The target is the bacterial small ribosomal subunit protein bS16.

Target sequence: MVKIRLKRMGKKRKPFYHVVVADARTARDGKIIDKVGTYDPMTTPSTINIDLEKVTTWIKNGAKPTETAKKLIDIAEKAGK

Starting antibody Fv, numbered sequentially along each chain: VH: QVQLQESGPGLVKPSETLSLTCTVSGGSISSSVSYWGWIRQPPGKGLEWIGSIYYKGRTEYNPSLKSRVTISVDTSKNQFSLKMNSMTAADTAVYYCARLGRTVYIDAYTRTSDYFYYWGQGTLVTVSS VL: QSALTQPPSVSGAPGQRVAISCTGSSANIGPYNSVHWYQQLPRTAPKLLIYGSNERPSGVPDRFSGSQSGTSASLVITGLQPEDEADYFCQSWDRSLGALVFGTGTKVTVL

The predicted pose of the binder on its target:
């Protein structure tokens, strides 16, 4: 099963995330299949960057976003209209 | 694998209106988030964006052409169209339809970055009396 | 006067490295204003080659790479092949013009 999830990339007390497509059986720091965006919670306001073409394609092909990834995707879909 | 095909007249008289249609196959034009566009290229020259449309009808036009361009979508036929009024010899070009990809960047503002992912084969439109 | 400027031509022998510049401004190239690249083989439609400044779509060889710095972008072709002889265009959004803009184009010739 393929998921869309957040992968932490930042250092101590500076979280930064990639939004990635990965096989659910691959643990935490395993290889990713694709990168579809970024999320920086440390900026004011928070910074969200989502490639809607990639995300829409992966979901159509059966990828399942986690709850957190879905929130970011929904925000980006609404804003990119 | 989405495929796009332009159709319409290859010859248009000066001052008349160009009408082109792009037929989409291998995918639905009414997918939840999708953008479709028109680009032209005069023979031997560079590329010019004409405009884009979101499948629910919102349009964006090149300001240099906006006064004479209309882009529309027909989801029931899986097509989108270009109309361009008041054609002149300077409008002679190959006209391409395309599917756009869009990246959305959100901070204090929303910004988008569009790219042309799938292209039609193009259709030559000559404006000649 | 073009919003995105490219050299008119670049040439190289098979196996060599060529680089194509795309020079813009703060209105059209920057951290939140990515550059995309297209290859146009003779008598064909353009094909997406690089998007998001450095991403390759499926099917594009890894000898093609893109980068962006300041208000400029670069497309690099390593291991140049005869089939790479084509026109190459960069593209971005220009906020001053309110338009998607393409670069002036670069013809790559394989010697």
């Amino acid at each position: 099963m393929v998921k869309i999830r957040l992968k932490r990339m930042g250092k101590k007390r500076k979280p930064f995330y990639h939004v990635v497509v990965a096989d659910a059986r691959t643990a935490r720091d395993g290889k990713i299949i694709d990168k579809v965006g970024t999320y920086d919670p440390m900026t004011t306001p928070s910074t969200i960057n989502i490639d809607l073409e990639k995300v829409t394609t992966w979901i159509k092909n059966g990828a399942k976003p986690t709850e957190t990834a879905k929130k970011l995707i929904d925000i980006a879909e609404k804003a990119g209209k | 694998q989405v495929q796009l095909q332009e159709s319409g007249p290859g010859l248009v008289k000066p001052s008349e209106t160009l009408s082109l249609t792009c037929t989409v196959s291998g995918g639905s034009i009414s997918s939840s988030v999708s953008y479709w566009g028109w680009i032209r290229q005069p023979p031997g020259k560079g590329l010019e964006w004409i405009g884009s449309i979101y499948y629910k009808g919102r349009t964006e036009y090149n300001p240099s052409l906006k006064s004479r361009v209309t882009i529309s979508v027909d989801t029931s036929k899986n097509q989108f169209s270009l109309k361009m009024n008041s054609m002149t010899a300077a409008d002679t070009a190959v006209y391409y339809c395309a599917r756009l990809g869009r990246t959305v960047y959100i901070d204090a503002y929303t910004r988008t970055s569009d790219y042309f992912y799938y292209w039609g084969q193009g259709t030559l439109v000559t404006v000649s009396s | 006067q073009s919003a995105l400027t490219q050299p008119p031509s670049v040439s190289g022998a098979p196996g060599q490295r060529v680089a194509i510049s795309c020079t813009g401004s703060s209105a059209n190239i920057g951290p939140y204003n990515s550059v995309h690249w297209y290859q146009q083989l003779p008598r064909t439609a353009p094909k997406l080659l690089i998007y998001g400044s450095n991403e390759r779509p499926s099917g594009v060889p890894d000898r093609f790479s893109g980068s962006q710095s300041g208000t400029s972008a670069s497309l690099v072709i390593t291991g140049l092949q005869p089939e790479d002889e084509a026109d190459y265009f960069c593209q971005s959004w220009d906020r001053s013009l309110g338009a998607l803009v393409f670069g002036t184009g670069t013809k790559v010739t394989v010697l």

All structures and outcomes below are computed predictions, not laboratory measurements.

## Step 1

The heavy-chain I106->M/Y117->L mutant shows diminished predicted binding. In CDR-H3, I106 pairs backbone to backbone with target strand residue I48, whereas M106 pairs with S46 in a shifted pose. Heavy-chain R102 loses its hydrogen bonds to target L52 and G80 and bonds to A79 instead. This slip in register probably explains the decline, although neither mutation is isolated. The starting sequence remains the working design.

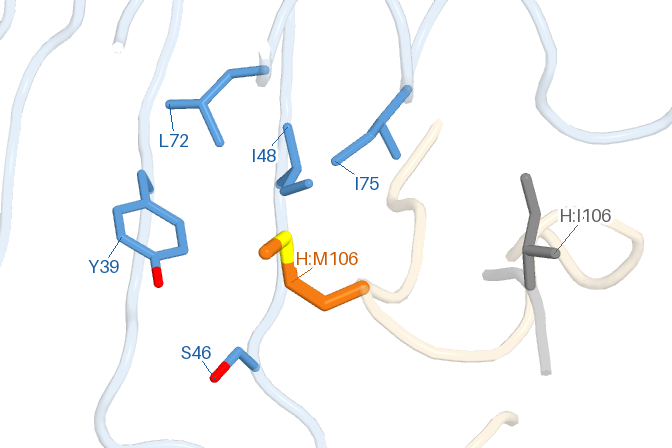
Heavy-chain I106->M near target Y39, S46, I48 and I75, with the old binder overlaid on the new pose (old side chain gray, new orange, target blue). Here and below, any dashes link polar atoms that lie close in one sampled model; the description keeps to bonds found in a majority of the models.

## Step 2

Heavy-chain D107->S/Y109->G is predicted to bind more tightly than the working design. D107 only grazes target P45, S46 and T47, whereas the smaller S107 rests against T47 and hydrogen-bonds to it. Position 109 makes no stable contact before or after, so serine is the likelier contributor, though untested alone. Both mutations are kept.

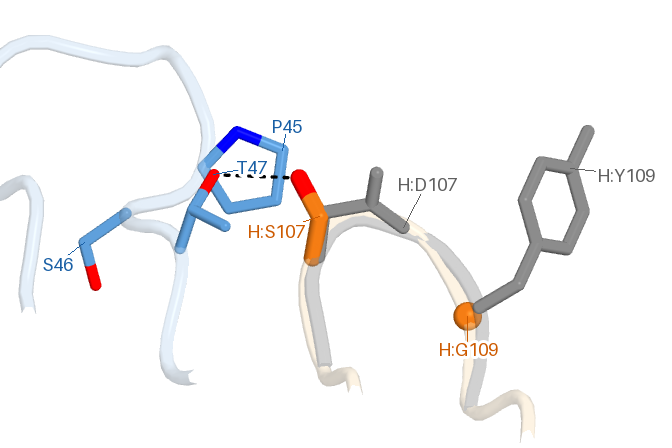
Heavy-chain D107->S/Y109->G with target P45, S46 and T47.

## Step 3

The predicted affinity conferred by heavy-chain I106->W trails far behind that of the working design. I106 fits against target helix residues I75, A76 and A79, while the variant cannot be placed reliably. Tryptophan is probably too bulky for this space between strand and helix, and is discarded.

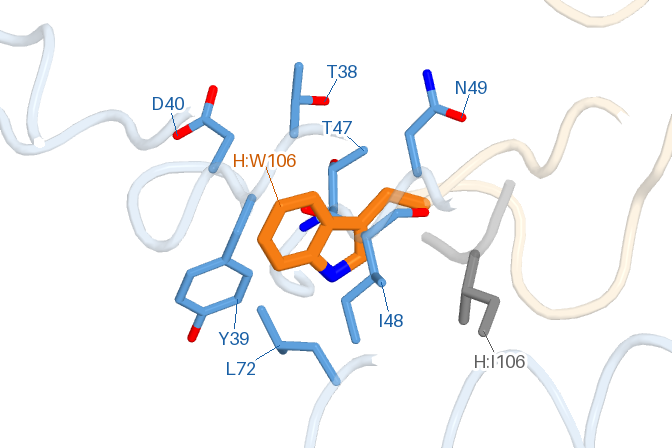
Heavy-chain I106->W overlaid on the earlier pose, near target Y39, I48 and L72.

## Step 4

With heavy-chain Y35->N/T110->L/Y117->V and light-chain Y51->W introduced, computed affinity falls sharply. Beforehand, heavy-chain Y35 hydrogen-bonds to the target G80 backbone, T110 and Y117 contact target A79 and E53, and light-chain Y51 hydrogen-bonds to target K54. The variant has no dependable pose, so the cause cannot be assigned. All four are dropped.

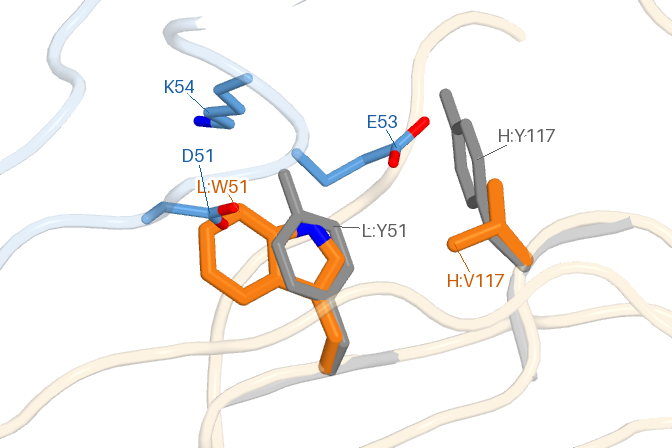
Light-chain Y51->W and heavy-chain Y117->V overlaid on the earlier pose, with target D51, E53 and K54.

## Step 5

For the heavy-chain Y105->I/I106->V variant, predicted affinity rises relative to the working design. I105 retains the contact with target N49, and V106 keeps the I48 backbone bond and I75 packing but no longer reaches A76 or A79. The contacts do not explain the gain; compact, beta-branched residues may suit this strand-like stretch. Both are carried forward.

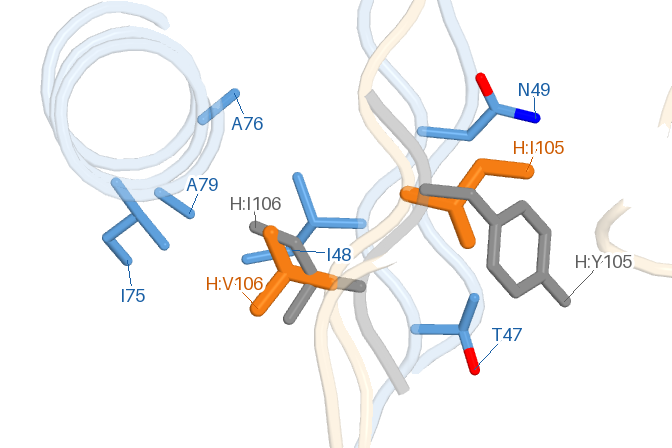
Heavy-chain Y105->I/I106->V with target I48, N49, I75, A76 and A79.

## Step 6

In the heavy-chain A108->F/Y115->H mutant, modelled binding is diminished. F108 lies against target P45 as alanine does, but the shorter H115 loses the tyrosine's hydrogen bond to target D51, a plausible cause. Neither mutation is kept.

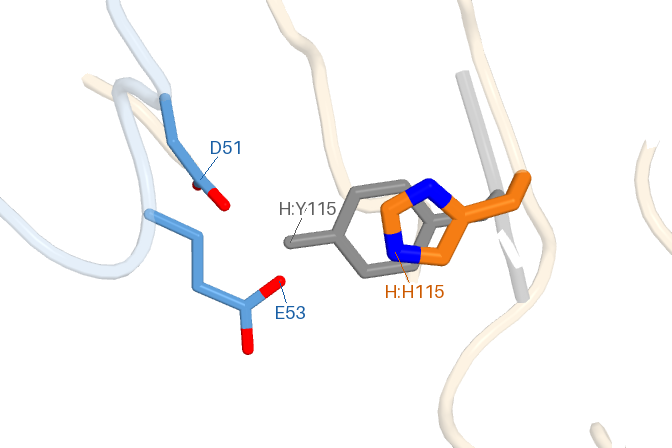
Heavy-chain Y115->H with target D51 and E53.

## Step 7

Heavy-chain V104->D/A108->M is expected to bind far more loosely than the working design. V104 pairs with the target I50 backbone and nestles among L52, A76 and G80, while A108 touches target P45. No reliable complex emerges for the variant, probably because a charge is costly in the valine's nonpolar site. The pair is rejected.

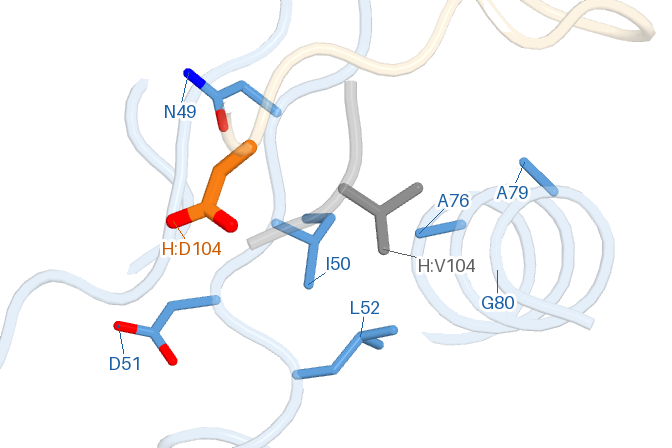
Heavy-chain V104->D with target I50, L52, A76 and G80.

## Step 8

The computed affinity of heavy-chain R58->K/G101->S/R102->Y/Y117->H falls far short of the working design's. S101 gains a hydrogen bond to target E53, but Y102 merely leans on target K81, losing the arginine's backbone pairing with L52 and its bond to G80. K58 and H117 make no lasting contact, and heavy-chain Y115 releases target D51. The lost hydrogen bonds may dominate, and the set is dropped.

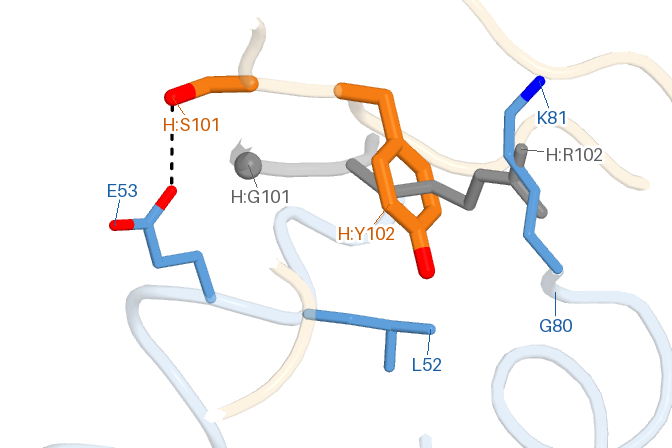
Heavy-chain G101->S/R102->Y with target L52, E53, G80 and K81.

## Step 9

With heavy-chain Y117->L introduced alone, predicted affinity rises. Tyrosine only brushes target E53, whereas leucine packs against it, perhaps fitting the glutamate's aliphatic stem better. L117 is kept. The result also points to I106->M as the liability in step 1, although the background differs.

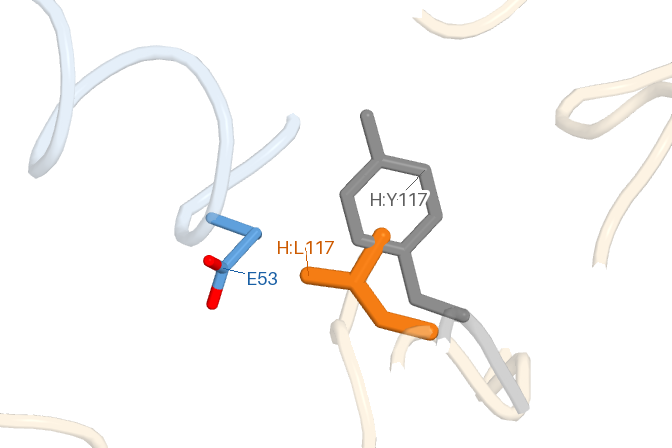
Heavy-chain Y117->L with target E53.

## Step 10

For heavy-chain Y54->V/Y115->L, modelled affinity falls steeply. Y54 in CDR-H2 has only a glancing contact with target K81 to lose, but L115 gives up both packing and hydrogen bonding at target D51. Heavy-chain S107 and A108 also lose contacts at the target P45–S46 loop. As in step 6, D51 appears to need a polar partner. Both mutations are discarded.

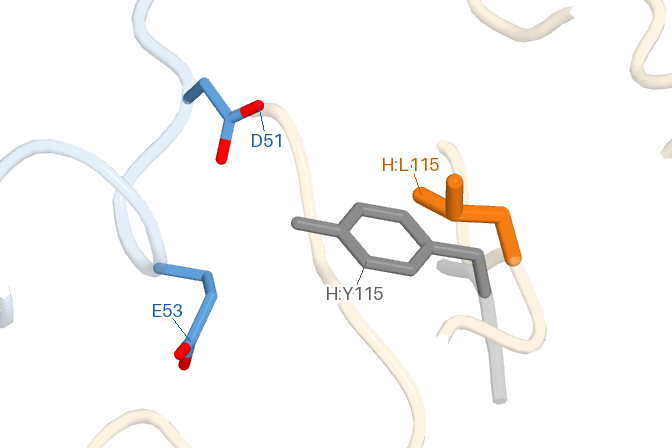
Heavy-chain Y115->L with target D51 and E53.

## Step 11

In the heavy-chain Y35->Q/R58->G/T103->A/I105->T mutant, predicted binding is roughly preserved. Positions 35 and 58 lose their hydrogen bonds to the target G80 and K81 backbone, A103 still contacts target D51, and T105 gains a hydrogen bond to target N49. The losses may be minor or offset by this gain. The working design is unchanged.

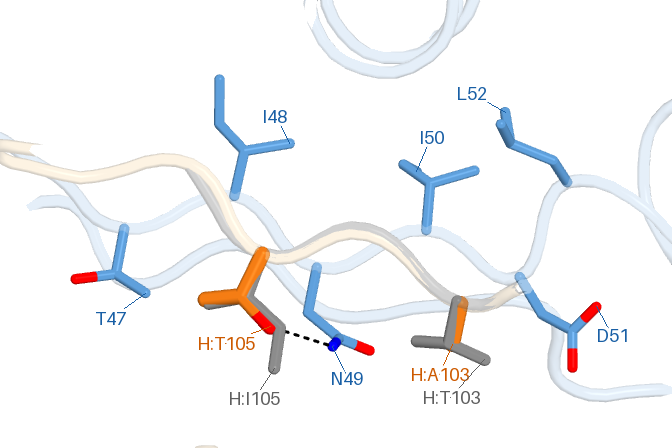
Heavy-chain T103->A/I105->T with target N49, I50 and D51.

## Step 12

Heavy-chain Y35->V is predicted to bind about on par with the working design. Valine at this CDR-H1 position cannot supply the tyrosine's hydrogen bond to target G80, which suggests that the bond contributes little. Y35 is retained.

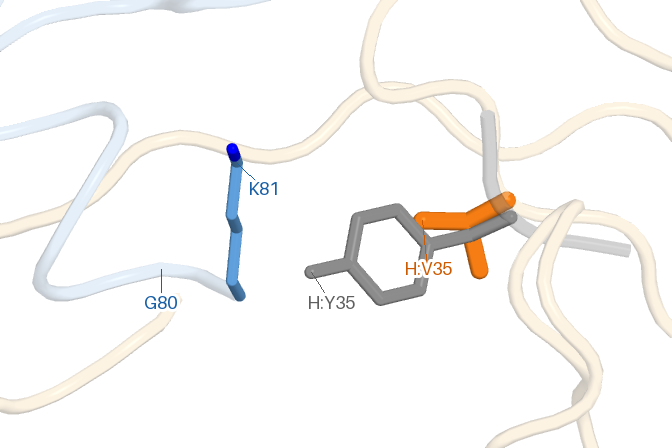
Heavy-chain Y35->V with target G80 and K81.

## Step 13

The modelled affinity conferred by heavy-chain S32->A/V33->D/T103->D/Y115->R lags far behind that of the working design. R115 forms a salt bridge with target D51, but D103 places a negative charge beside that same aspartate. Position 33 moves from target T56 to nonpolar L52, now carrying a charge, and heavy-chain K56 approaches the like-charged target K81. These mismatches probably outweigh the bridge, and the set is rejected.

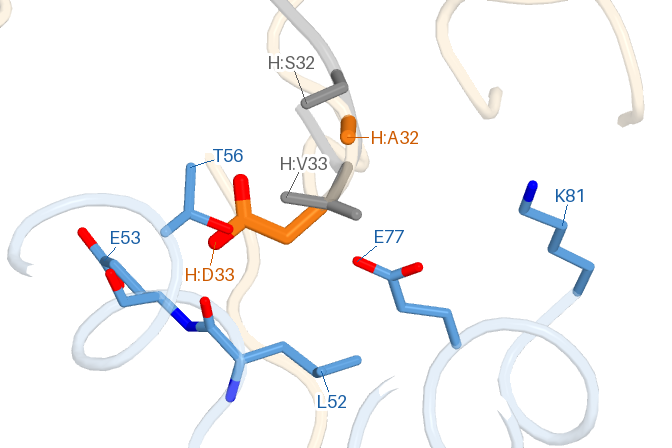
Heavy-chain S32->A/V33->D with target L52, E53, T56 and E77.

## Step 14

With heavy-chain S31->D/Y55->H/G101->A/Y115->R introduced, computed affinity rises. Position 31 in CDR-H1, previously unengaged, forms a salt bridge with target K60, and the added methyl of A101 packs against target E53. R115 replaces the hydrogen bond to target D51 with a salt bridge, this time without an aspartate at heavy-chain 103. Position 55 stays out of contact. The individual contributions are unresolved, and all four are kept.

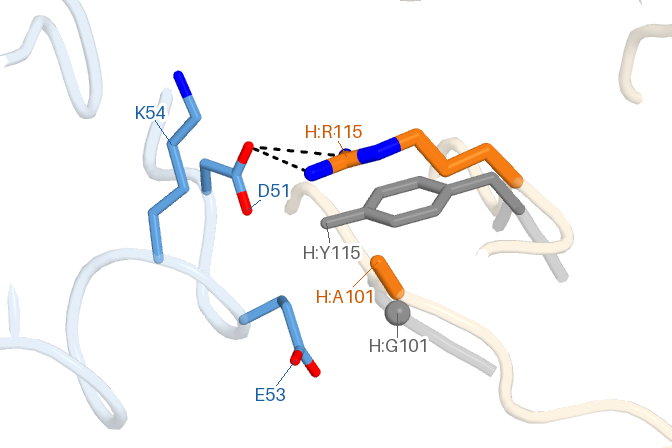
Heavy-chain G101->A/Y115->R with target D51, E53 and K54.

## Step 15

For the heavy-chain A101->G/I105->Y variant, predicted affinity falls. G101 only skims target E53, and Y105 lies on target T47 rather than N49. Heavy-chain D31 and R102 also lose their links to target K60 and G80, respectively. This double reversion supports A101 and I105 jointly, and both stay.

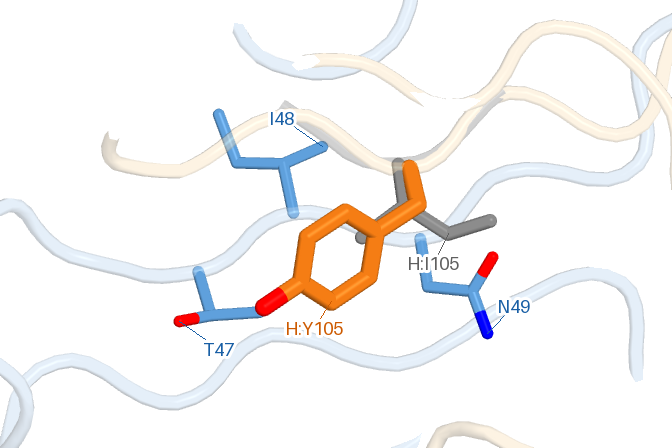
Heavy-chain I105->Y with target T47, I48 and N49.

## Step 16

In the heavy-chain T103->P mutant, predicted binding is greatly diminished. T103 rests on target D51, between residues that pair with the target backbone, while the variant yields no trustworthy pose. Since alanine is tolerated in step 11, proline probably acts by distorting the extended backbone. It is discarded.

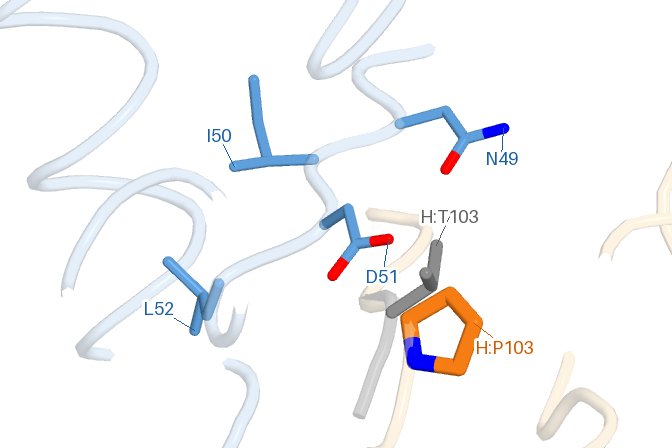
Heavy-chain T103->P with target N49, I50, D51 and L52.

## Final design

The best design is that of step 14, which is predicted to bind far better than the start, with a confidently modelled interface. It carries heavy-chain S31->D/Y55->H/G101->A/Y105->I/I106->V/D107->S/Y109->G/Y115->R/Y117->L and an unchanged light chain.

Final sequence: VH: QVQLQESGPGLVKPSETLSLTCTVSGGSISDSVSYWGWIRQPPGKGLEWIGSIYHKGRTEYNPSLKSRVTISVDTSKNQFSLKMNSMTAADTAVYYCARLARTVIVSAGTRTSDRFLYWGQGTLVTVSS VL: QSALTQPPSVSGAPGQRVAISCTGSSANIGPYNSVHWYQQLPRTAPKLLIYGSNERPSGVPDRFSGSQSGTSASLVITGLQPEDEADYFCQSWDRSLGALVFGTGTKVTVL

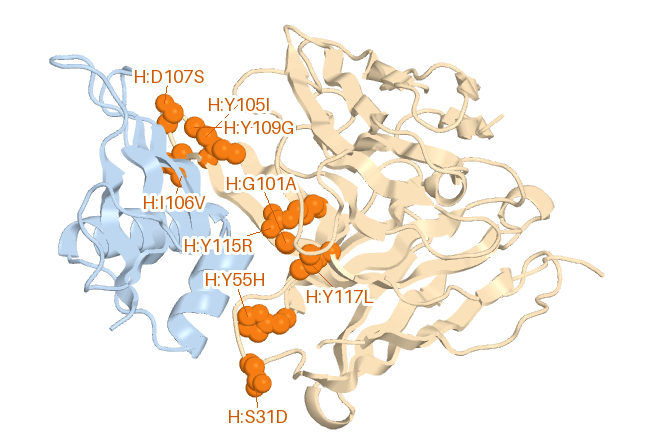
The final complex, with the target pale blue, the binder pale orange and side chains that differ from the start as orange spheres.

## What the target favors

The predictions favor an extended CDR-H3 in which heavy-chain R102, V104 and V106 pair with the backbone of target L52, I50 and I48. Compact nonpolar side chains suit positions 104 and 106, which face the target helix spanning I75 to G80. Alongside them, the better designs have a beta-branched residue at 105 against target N49 and a small hydroxyl side chain at 107 beside target T47.

The target's charged residues appear to reward matching partners: arginine or tyrosine at heavy-chain 115 for D51, an acid at 31 for K60, and packing from A101 and L117 around E53, which heavy-chain R99 engages in a salt bridge. Of the retained mutations, only Y117->L is tested alone. Heavy-chain Y35, and perhaps R58, seem replaceable.

The predictions disfavor long or bulky residues at heavy-chain 106 and proline at 103. On the evidence of combined mutations, they also disfavor acids at 103 or 104, loss of the hydrogen bonds made by R102, and any residue at 115 that fails to engage target D51.